Biochemist: The starting design is an 86-residue minibinder against a SpoIIAA-like protein from Pontibacter.

Target sequence: MVYFQTDYLLLEYHAASHVLLSQWYGKCSSLQYRQALIRLIRLARELGAPYTITDSRLLSPLDPDDLAWTRDVYVQAFSQLPLKRFASLNPFDPAASRQIQQVFASRPHPLPFETREFDDLTSAYDWLTSEE

Starting binder: MTPADRREAAAHRGRIAGGLQTFRQSMVDFARQRRELIEDGESDEAVEAVDRERREFVADFAEFLRLMKRNYRQFLAEVRRREAAQ

Here is the predicted structure of the unmutated complex.
């Protein structure tokens, strides 16, 4: 089911696999970015989604203030979600990729759920839904 | 409270403050969008769409804020338990 669709973001829940997918495209305003992430937290909690994919392959670099907000405000809320597994597809843009790596590398503690990086959605879905 | 505890408490307060600042800026921006649509003579449906987005975000943010405040209270309770055990 598609919960949110704009030119910069698709939020879709795949009920059969229990996967919440976010796919980011290009650049949006700082408020659009932050509002979308805050919605993601509410959706993940309301759905009880155990698996998430963040597909950032087409994400443009973030404003420095948005990067700091993501690191300092958002990731704490994300880390409190009752997830089992989180799959990430890194940006093709090298600057955006470094930003995403910085957000997670700067944490004082690792995320409390399994996290892996993938190059494609099929591999991410296969890992998220494997019964290991 | 240890120096590490004080730093973590400040981090919790900073996260809540950062969220509240984003909420306040969002409310100002929704009001601006609404005003511009009315001044430009846009349809009632366009104005209602902005109002609907604002109401949805208020609900989204209320849950986000509740989570951050719960996490802060849990942290403070743990610090109090450690201090009481001495």
């Amino acid at each position: 089911m598609v919960y949110f669709q704009t030119d910069y973001l698709l939020l879709e829940y795949h009920a059969a696999s229990h996967v919440l997918l976010s796919q980011w495209y290009g650049k949006c305003s700082s408020l659009q970015y932050r509002q979308a992430l805050i919605r993601l937290i509410r959706l993940a909690r309301e759905l009880g989604a155990p698996y998430t994919i963040t597909d950032s392959r087409l994400l443009s670099p973030l404003d420095p203030d948005d990067l700091a907000w993501t690191r300092d405000v958002y990731v704490q809320a994300f880390s409190q979600l009752p997830l089992k597994r989180f799959a990430s597809l890194n940006p093709f843009d090298p600057a955006a990729s470094r930003q995403i790596q910085q957000v997670f590398a700067s944490r004082p503690h690792p995320l409390p759920f399994e996290t892996r990086e993938f190059d494609d959605l099929t591999s991410a879905y296969d890992w998220l839904t494997s019964e290991e | 409270m240890t120096p590490a505890d004080r730093r973590e408490a400040a981090a919790h307060r900073g996260r809540i403050a950062g969220g509240l600042q984003t909420f306040r800026q969002s409310m100002v921006d929704f009001a601006r969008q609404r005003r511009e649509l009315i001044e430009d003579g846009e349809s009632d449906e366009a104005v209602e769409a902005v109002d609907r987005e604002r109401r949805e975000f208020v609900a989204d943010f209320a849950e986000f804020l509740r989570l951050m405040k719960r996490n802060y209270r849990q942290f403070l309770a743990e610090v109090r338990r450690r201090e009481a055990a001495q």

How does it sit?

Structural biologist: Two helices lie against a largely helical surface. The binder's second helix sets Phe57 and Phe64 against target Ile38, while its Glu56, Asp60 and Glu63 face the target's Arg39, Arg42 and Arg45. Its first helix adds hydrogen bonds through Thr22 and Ser26. All structures and binding outcomes here are computed, not measured.

Biochemist: The first candidate changes Asn71 to Ser in the second helix, where the asparagine touches target Gln80. Does it bind better or worse?

Structural biologist: Better; predicted binding improves, and it becomes the baseline. Ser71 keeps that contact and hydrogen-bonds to target Gln76, while binder Phe61 meets target Ile38. The short hydroxyl side chain may fit comfortably between the glutamines.

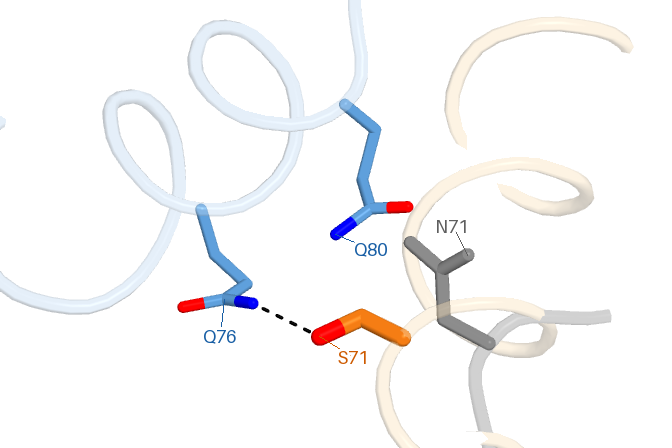
Asn71 to Ser, with the old side chain gray, the new one orange, and target Gln76 and Gln80 blue. Here and below, any dashes link polar atoms that lie close in one sampled model; some don't hold up in repeat predictions, and the text doesn't count them.

Biochemist: Glu63, on the same helix, leans on target Arg42 and forms a salt bridge with Arg45. Does Glu63 to Lys improve complementarity?

Structural biologist: No, predicted binding worsens. Lysine pairs with target Glu46 but loses Arg45, and binder Phe64 loses contact with target Trp69 and Tyr74. A positive charge probably sits poorly among these arginines.

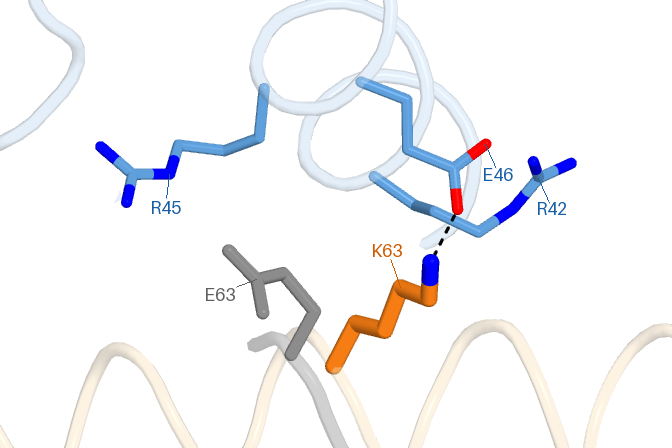
Glu63 to Lys beside target Arg42, Arg45 and Glu46.

Biochemist: Is Glu63 to Tyr neutral when combined with Asp29 to Met, where the first helix meets target Leu31?

Structural biologist: Yes, neutral in the predictions, so neither is kept. Met29 still touches Leu31, and Tyr63 lies against target Ile41, Arg42 and Arg45. That packing might offset the lost salt bridge, though the two effects cannot be separated.

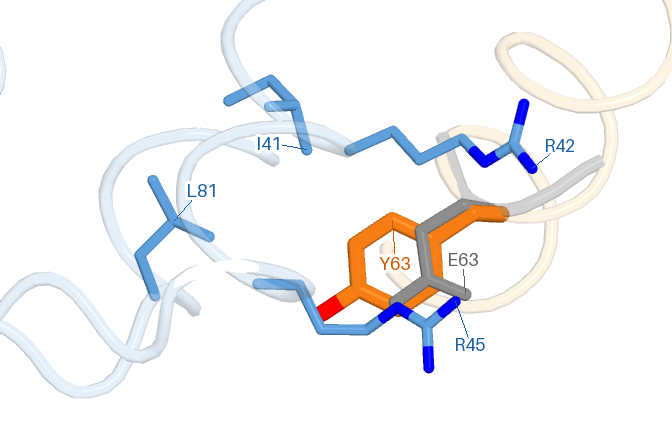
Glu63 to Tyr with target Ile41, Arg42, Arg45 and Leu81.

Biochemist: Gln25, on the first helix, only grazes target Leu31. Does Gln25 to Glu, together with Glu63 to Val at the arginine patch, strengthen or weaken the complex?

Structural biologist: It strengthens the modelled complex, and both replacements join the baseline. Glu25 remains marginal, while Val63 rests against target Arg42 and Arg45 without a salt bridge. Valine may suit the arginines' hydrocarbon stems, but neither replacement earns the credit alone.

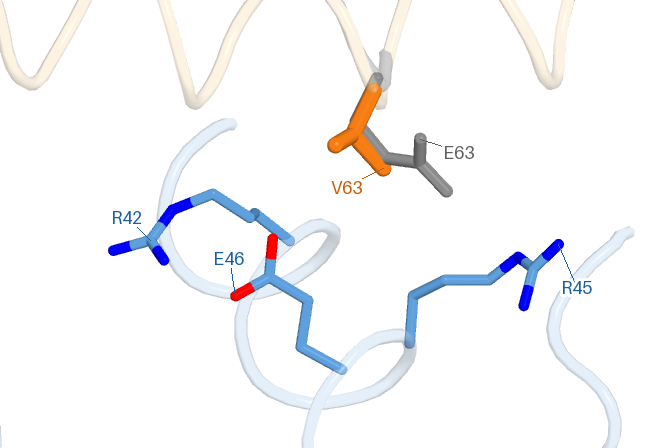
Glu63 to Val near target Arg42, Arg45 and Glu46.

Biochemist: Binder Asp60 touches target Ile38 and forms salt bridges with Arg39 and Arg42. I'm deciding whether to order Asp60 to Gln with Val63 to Gly. Better or worse?

Structural biologist: Far worse; predicted binding drops sharply, and the baseline stands. No reliable pose emerges, so the new contacts are unknown. Glutamine removes the charge, while glycine removes packing and can loosen a helix; either could contribute.

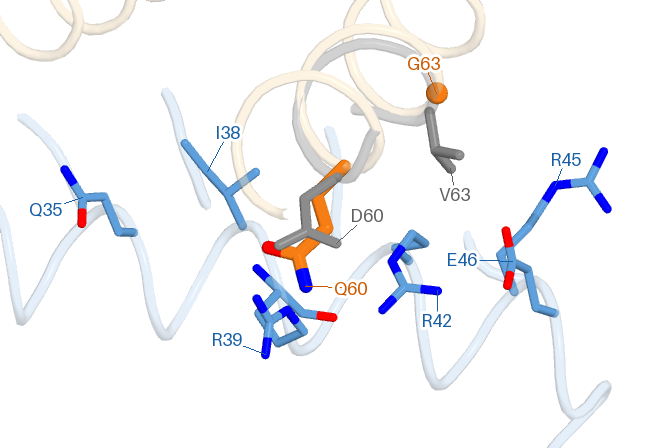
Asp60 to Gln and Val63 to Gly laid onto the earlier design's pose, near target Ile38, Arg39, Arg42 and Arg45.

Biochemist: Does Asp60 to Phe alone, putting a ring at those arginines, improve the fit?

Structural biologist: No, predicted binding is again far worse, with no dependable pose. Both candidates lacking Asp60 suffer badly, suggesting that its compact negative charge anchors the interface.

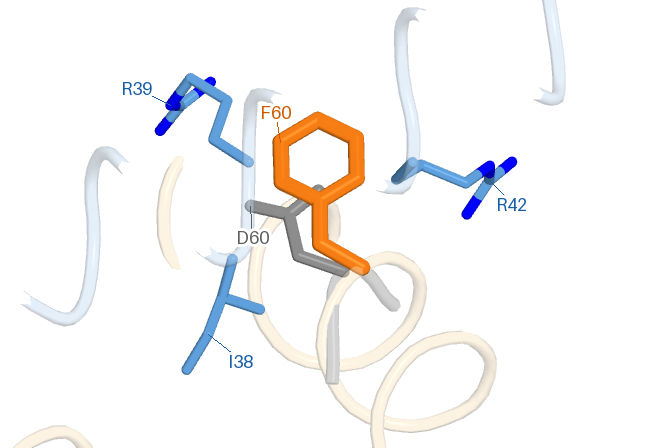
Asp60 to Phe with target Ile38, Arg39 and Arg42.

Biochemist: Arg15, on the first helix, lies against target Asp72 and Gln76. Is Arg15 to Ala neutral?

Structural biologist: No, it's predicted to be beneficial and is carried forward. Ala15 retains only the Gln76 contact, so the contacts don't explain the gain. Alanine may favor the helix or spare the cost of ordering a long side chain.

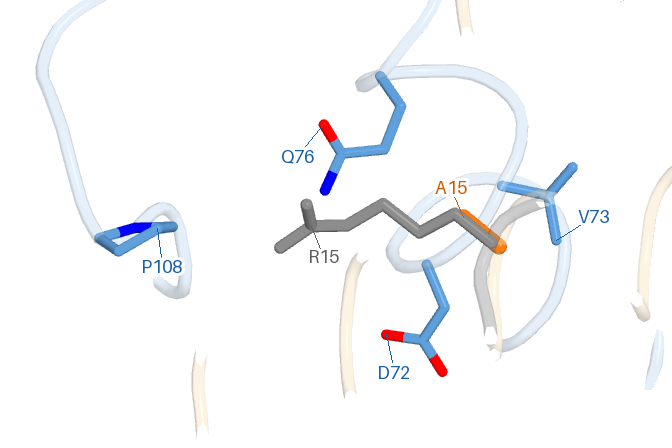
Arg15 to Ala beside target Asp72, Val73, Gln76 and Pro108.

Biochemist: On the second helix, Met68 touches target Ala77, while Arg70 hydrogen-bonds to target Gln80 and sits near the like-charged Arg45. Do Met68 to Leu and Arg70 to Gln strengthen or weaken the complex?

Structural biologist: They do neither in the model, so the baseline stays. Leu68 adds contacts with target Val73 and Gln76. Gln70 removes the like-charge pairing and still bonds to Gln80, though no longer to its backbone. Gains and losses may cancel.

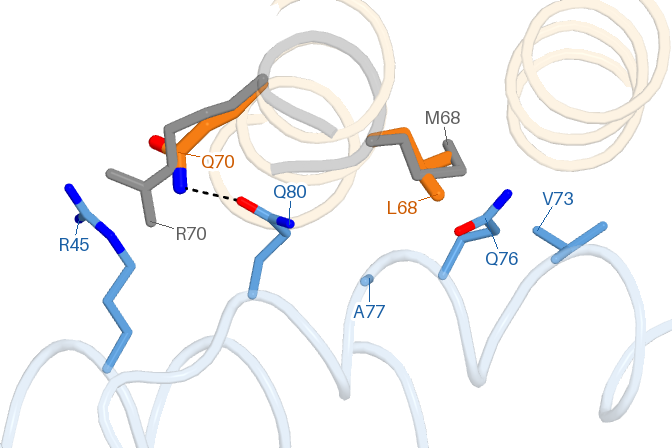
Met68 to Leu and Arg70 to Gln with target Arg45, Val73, Gln76, Ala77 and Gln80.

Biochemist: On that helix, Ala59 skims target Arg42, and Gln74 hydrogen-bonds to target Gln80. Is Ala59 to Lys with Gln74 to Glu better or worse?

Structural biologist: Neither; expected binding is about the same, and the pair is set aside. Lys59 reaches Arg42, perhaps offsetting packing with repulsion, and Glu74 preserves the hydrogen bond.

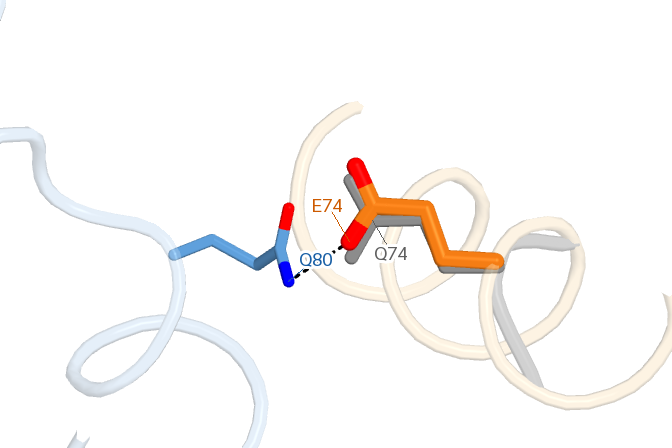
Gln74 to Glu beside target Gln80.

Biochemist: Gln21, on the first helix, has no steady partner, while binder Ser71 bonds to target Gln76. Do Gln21 to Ala and Ser71 to Asn improve complementarity?

Structural biologist: No, computed binding is essentially unchanged, as is the baseline. Ala21 stays unengaged, Asn71 hydrogen-bonds to target Gln76 and Gln80, and binder His12 also bonds to Gln76. Serine's earlier advantage may therefore depend on the surrounding sequence.

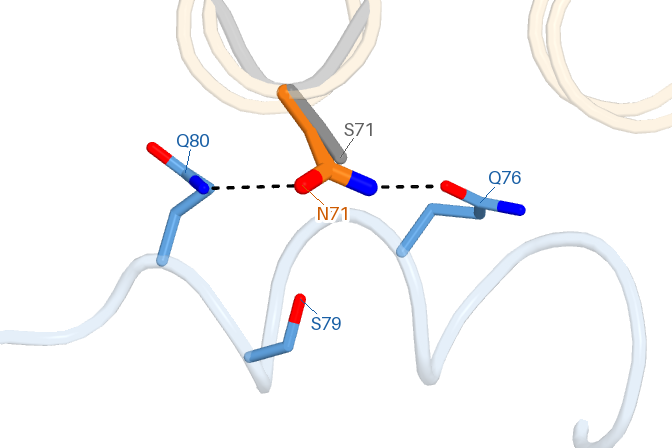
Ser71 to Asn near target Gln76, Ser79 and Gln80.

Biochemist: Binder Ala15 touches target Gln76, and binder Val63 meets target Arg42 and Arg45. Is Ala15 to Val with Val63 to Ile neutral?

Structural biologist: No, it's predicted to be detrimental. Val15 adds contact with target Val73, but Ile63 loses Arg45. Hydrogen bonds from binder Glu8 to target His109 and binder Thr22 to target Arg34 also disappear. Extra bulk at either position may shift the helices.

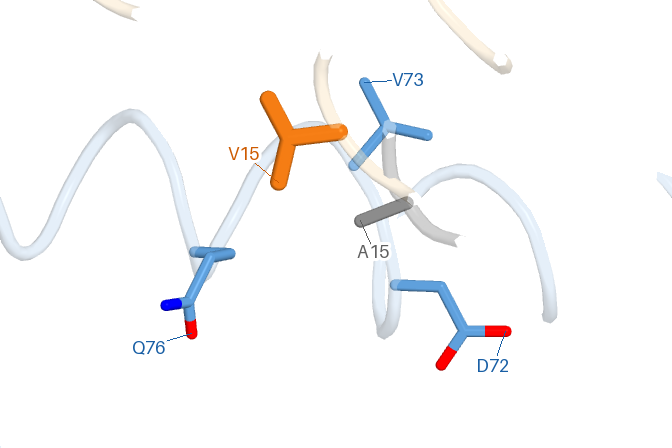
Ala15 to Val with target Asp72, Val73 and Gln76.

Biochemist: Gly19, on the first helix, just brushes target Val73. Does Gly19 to Ala strengthen or weaken the complex?

Structural biologist: Neither, by prediction, so glycine stays. Alanine also makes little contact. Binder Met68 gains target Val73 and Gln76 while binder Ala15 loses Gln76, possibly an even trade.

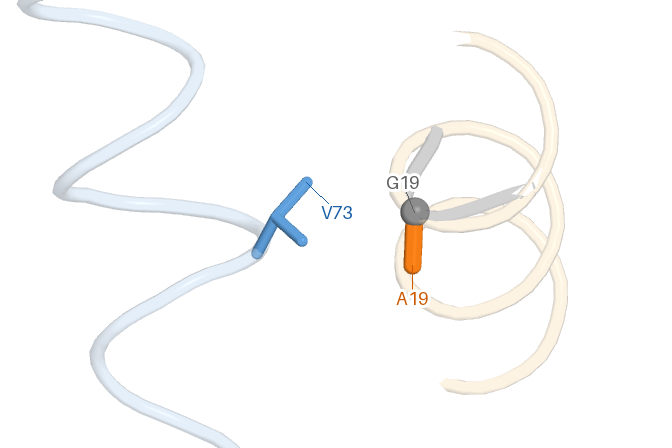
Gly19 to Ala beside target Val73.

Biochemist: Phe30, further along that helix, hardly reaches target Gln35. If I order Phe30 to Ile, should I expect better or worse binding?

Structural biologist: Expect about the same; it isn't adopted. Isoleucine makes no lasting target contact, suggesting that the ring contributes little to the interface.

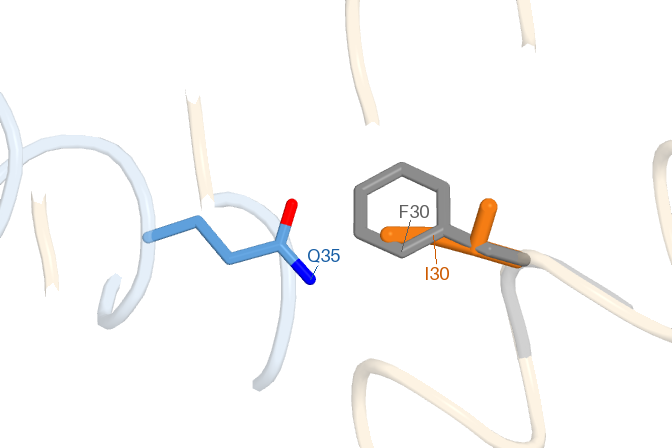
Phe30 to Ile near target Gln35.

Biochemist: Back on the second helix, do Ala59 to Leu, at the edge of target Arg42, and Met68 to Leu, against target Ala77, improve the fit?

Structural biologist: No, predicted binding holds level, and the baseline remains. Leu59 rests on Arg42, and Leu68 again spans target Val73, Gln76 and Ala77. The added contacts bring no evident benefit, for reasons the structure leaves unclear.

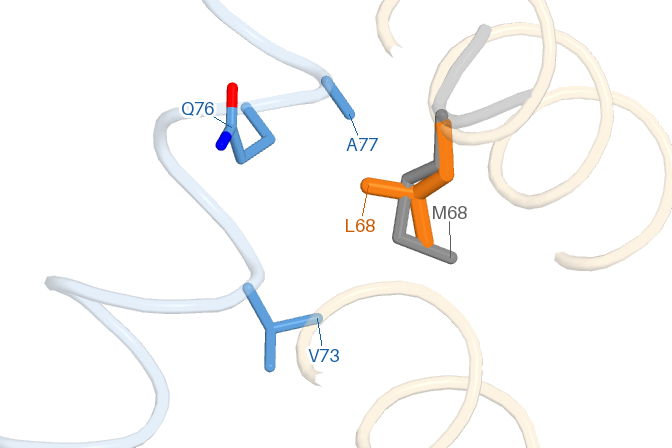
Met68 to Leu with target Val73, Gln76 and Ala77.

Biochemist: Glu8, early in the first helix, hydrogen-bonds to His109 in a target loop. Is Glu8 to Val neutral?

Structural biologist: Yes, neutral as modelled, and not carried forward. Valine loses the bond and only grazes the histidine, so this peripheral interaction seems dispensable.

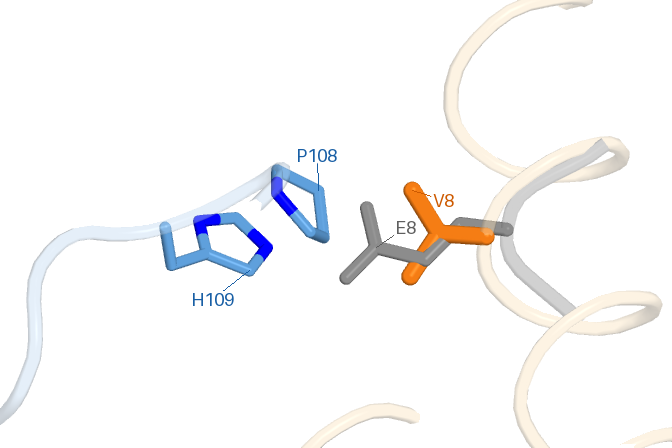
Glu8 to Val beside target Pro108 and His109.

Biochemist: Does Phe30 to Arg, at that faint contact with target Gln35, strengthen or weaken the complex?

Structural biologist: It is predicted to do neither, so phenylalanine stays. Arginine hydrogen-bonds to Gln35, but such a bond may offer little over bonding to water.

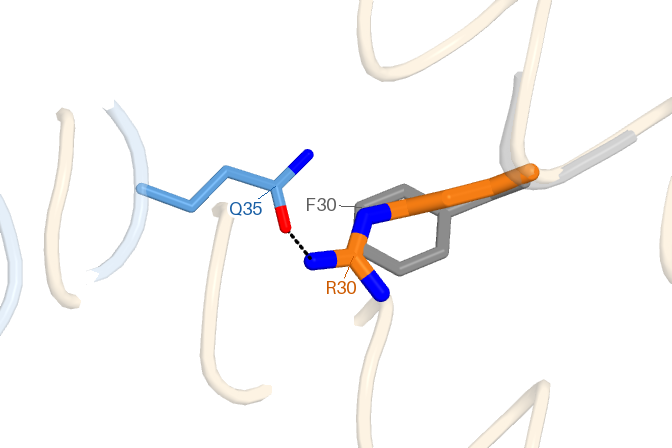
Phe30 to Arg near target Gln35.

Biochemist: Which candidate is best overall?

Structural biologist: The one combining Arg15 to Ala, Gln25 to Glu, Glu63 to Val and Asn71 to Ser. Its predicted binding is far better than the start's, and its interface is modelled with confidence.

Its sequence is: MTPADRREAAAHRGAIAGGLQTFRESMVDFARQRRELIEDGESDEAVEAVDRERREFVADFAVFLRLMKRSYRQFLAEVRRREAAQ

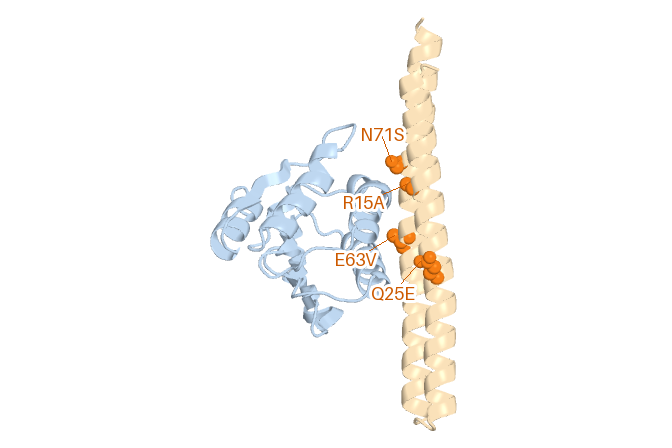
The whole final complex, with the target pale blue, the binder pale orange and side chains differing from the start as orange spheres.

Biochemist: What does this target want from a binder?

Structural biologist: Above all, the predictions favor aspartate at binder position 60, facing target Arg39 and Arg42. Beside it, binder Phe57, Phe61 and Phe64 cover the hydrophobic patch around target Ile38, while binder Thr22 bonds to target Arg34 and Trp69, and binder Ser26 to target Gln35. Those aromatic and hydroxyl residues are never varied, so their roles rest on contacts alone.

The predictions also favor a small side chain at binder position 15, valine at 63 in company with Glu25, and a short polar residue at 71 near target Gln76 and Gln80. They argue against losing Asp60, putting lysine at 63, or enlarging 15 and 63 together. Positions 8, 19, 30, 59 and 68 tolerate the replacements tried, but extra contact there is no guarantee of better predicted binding.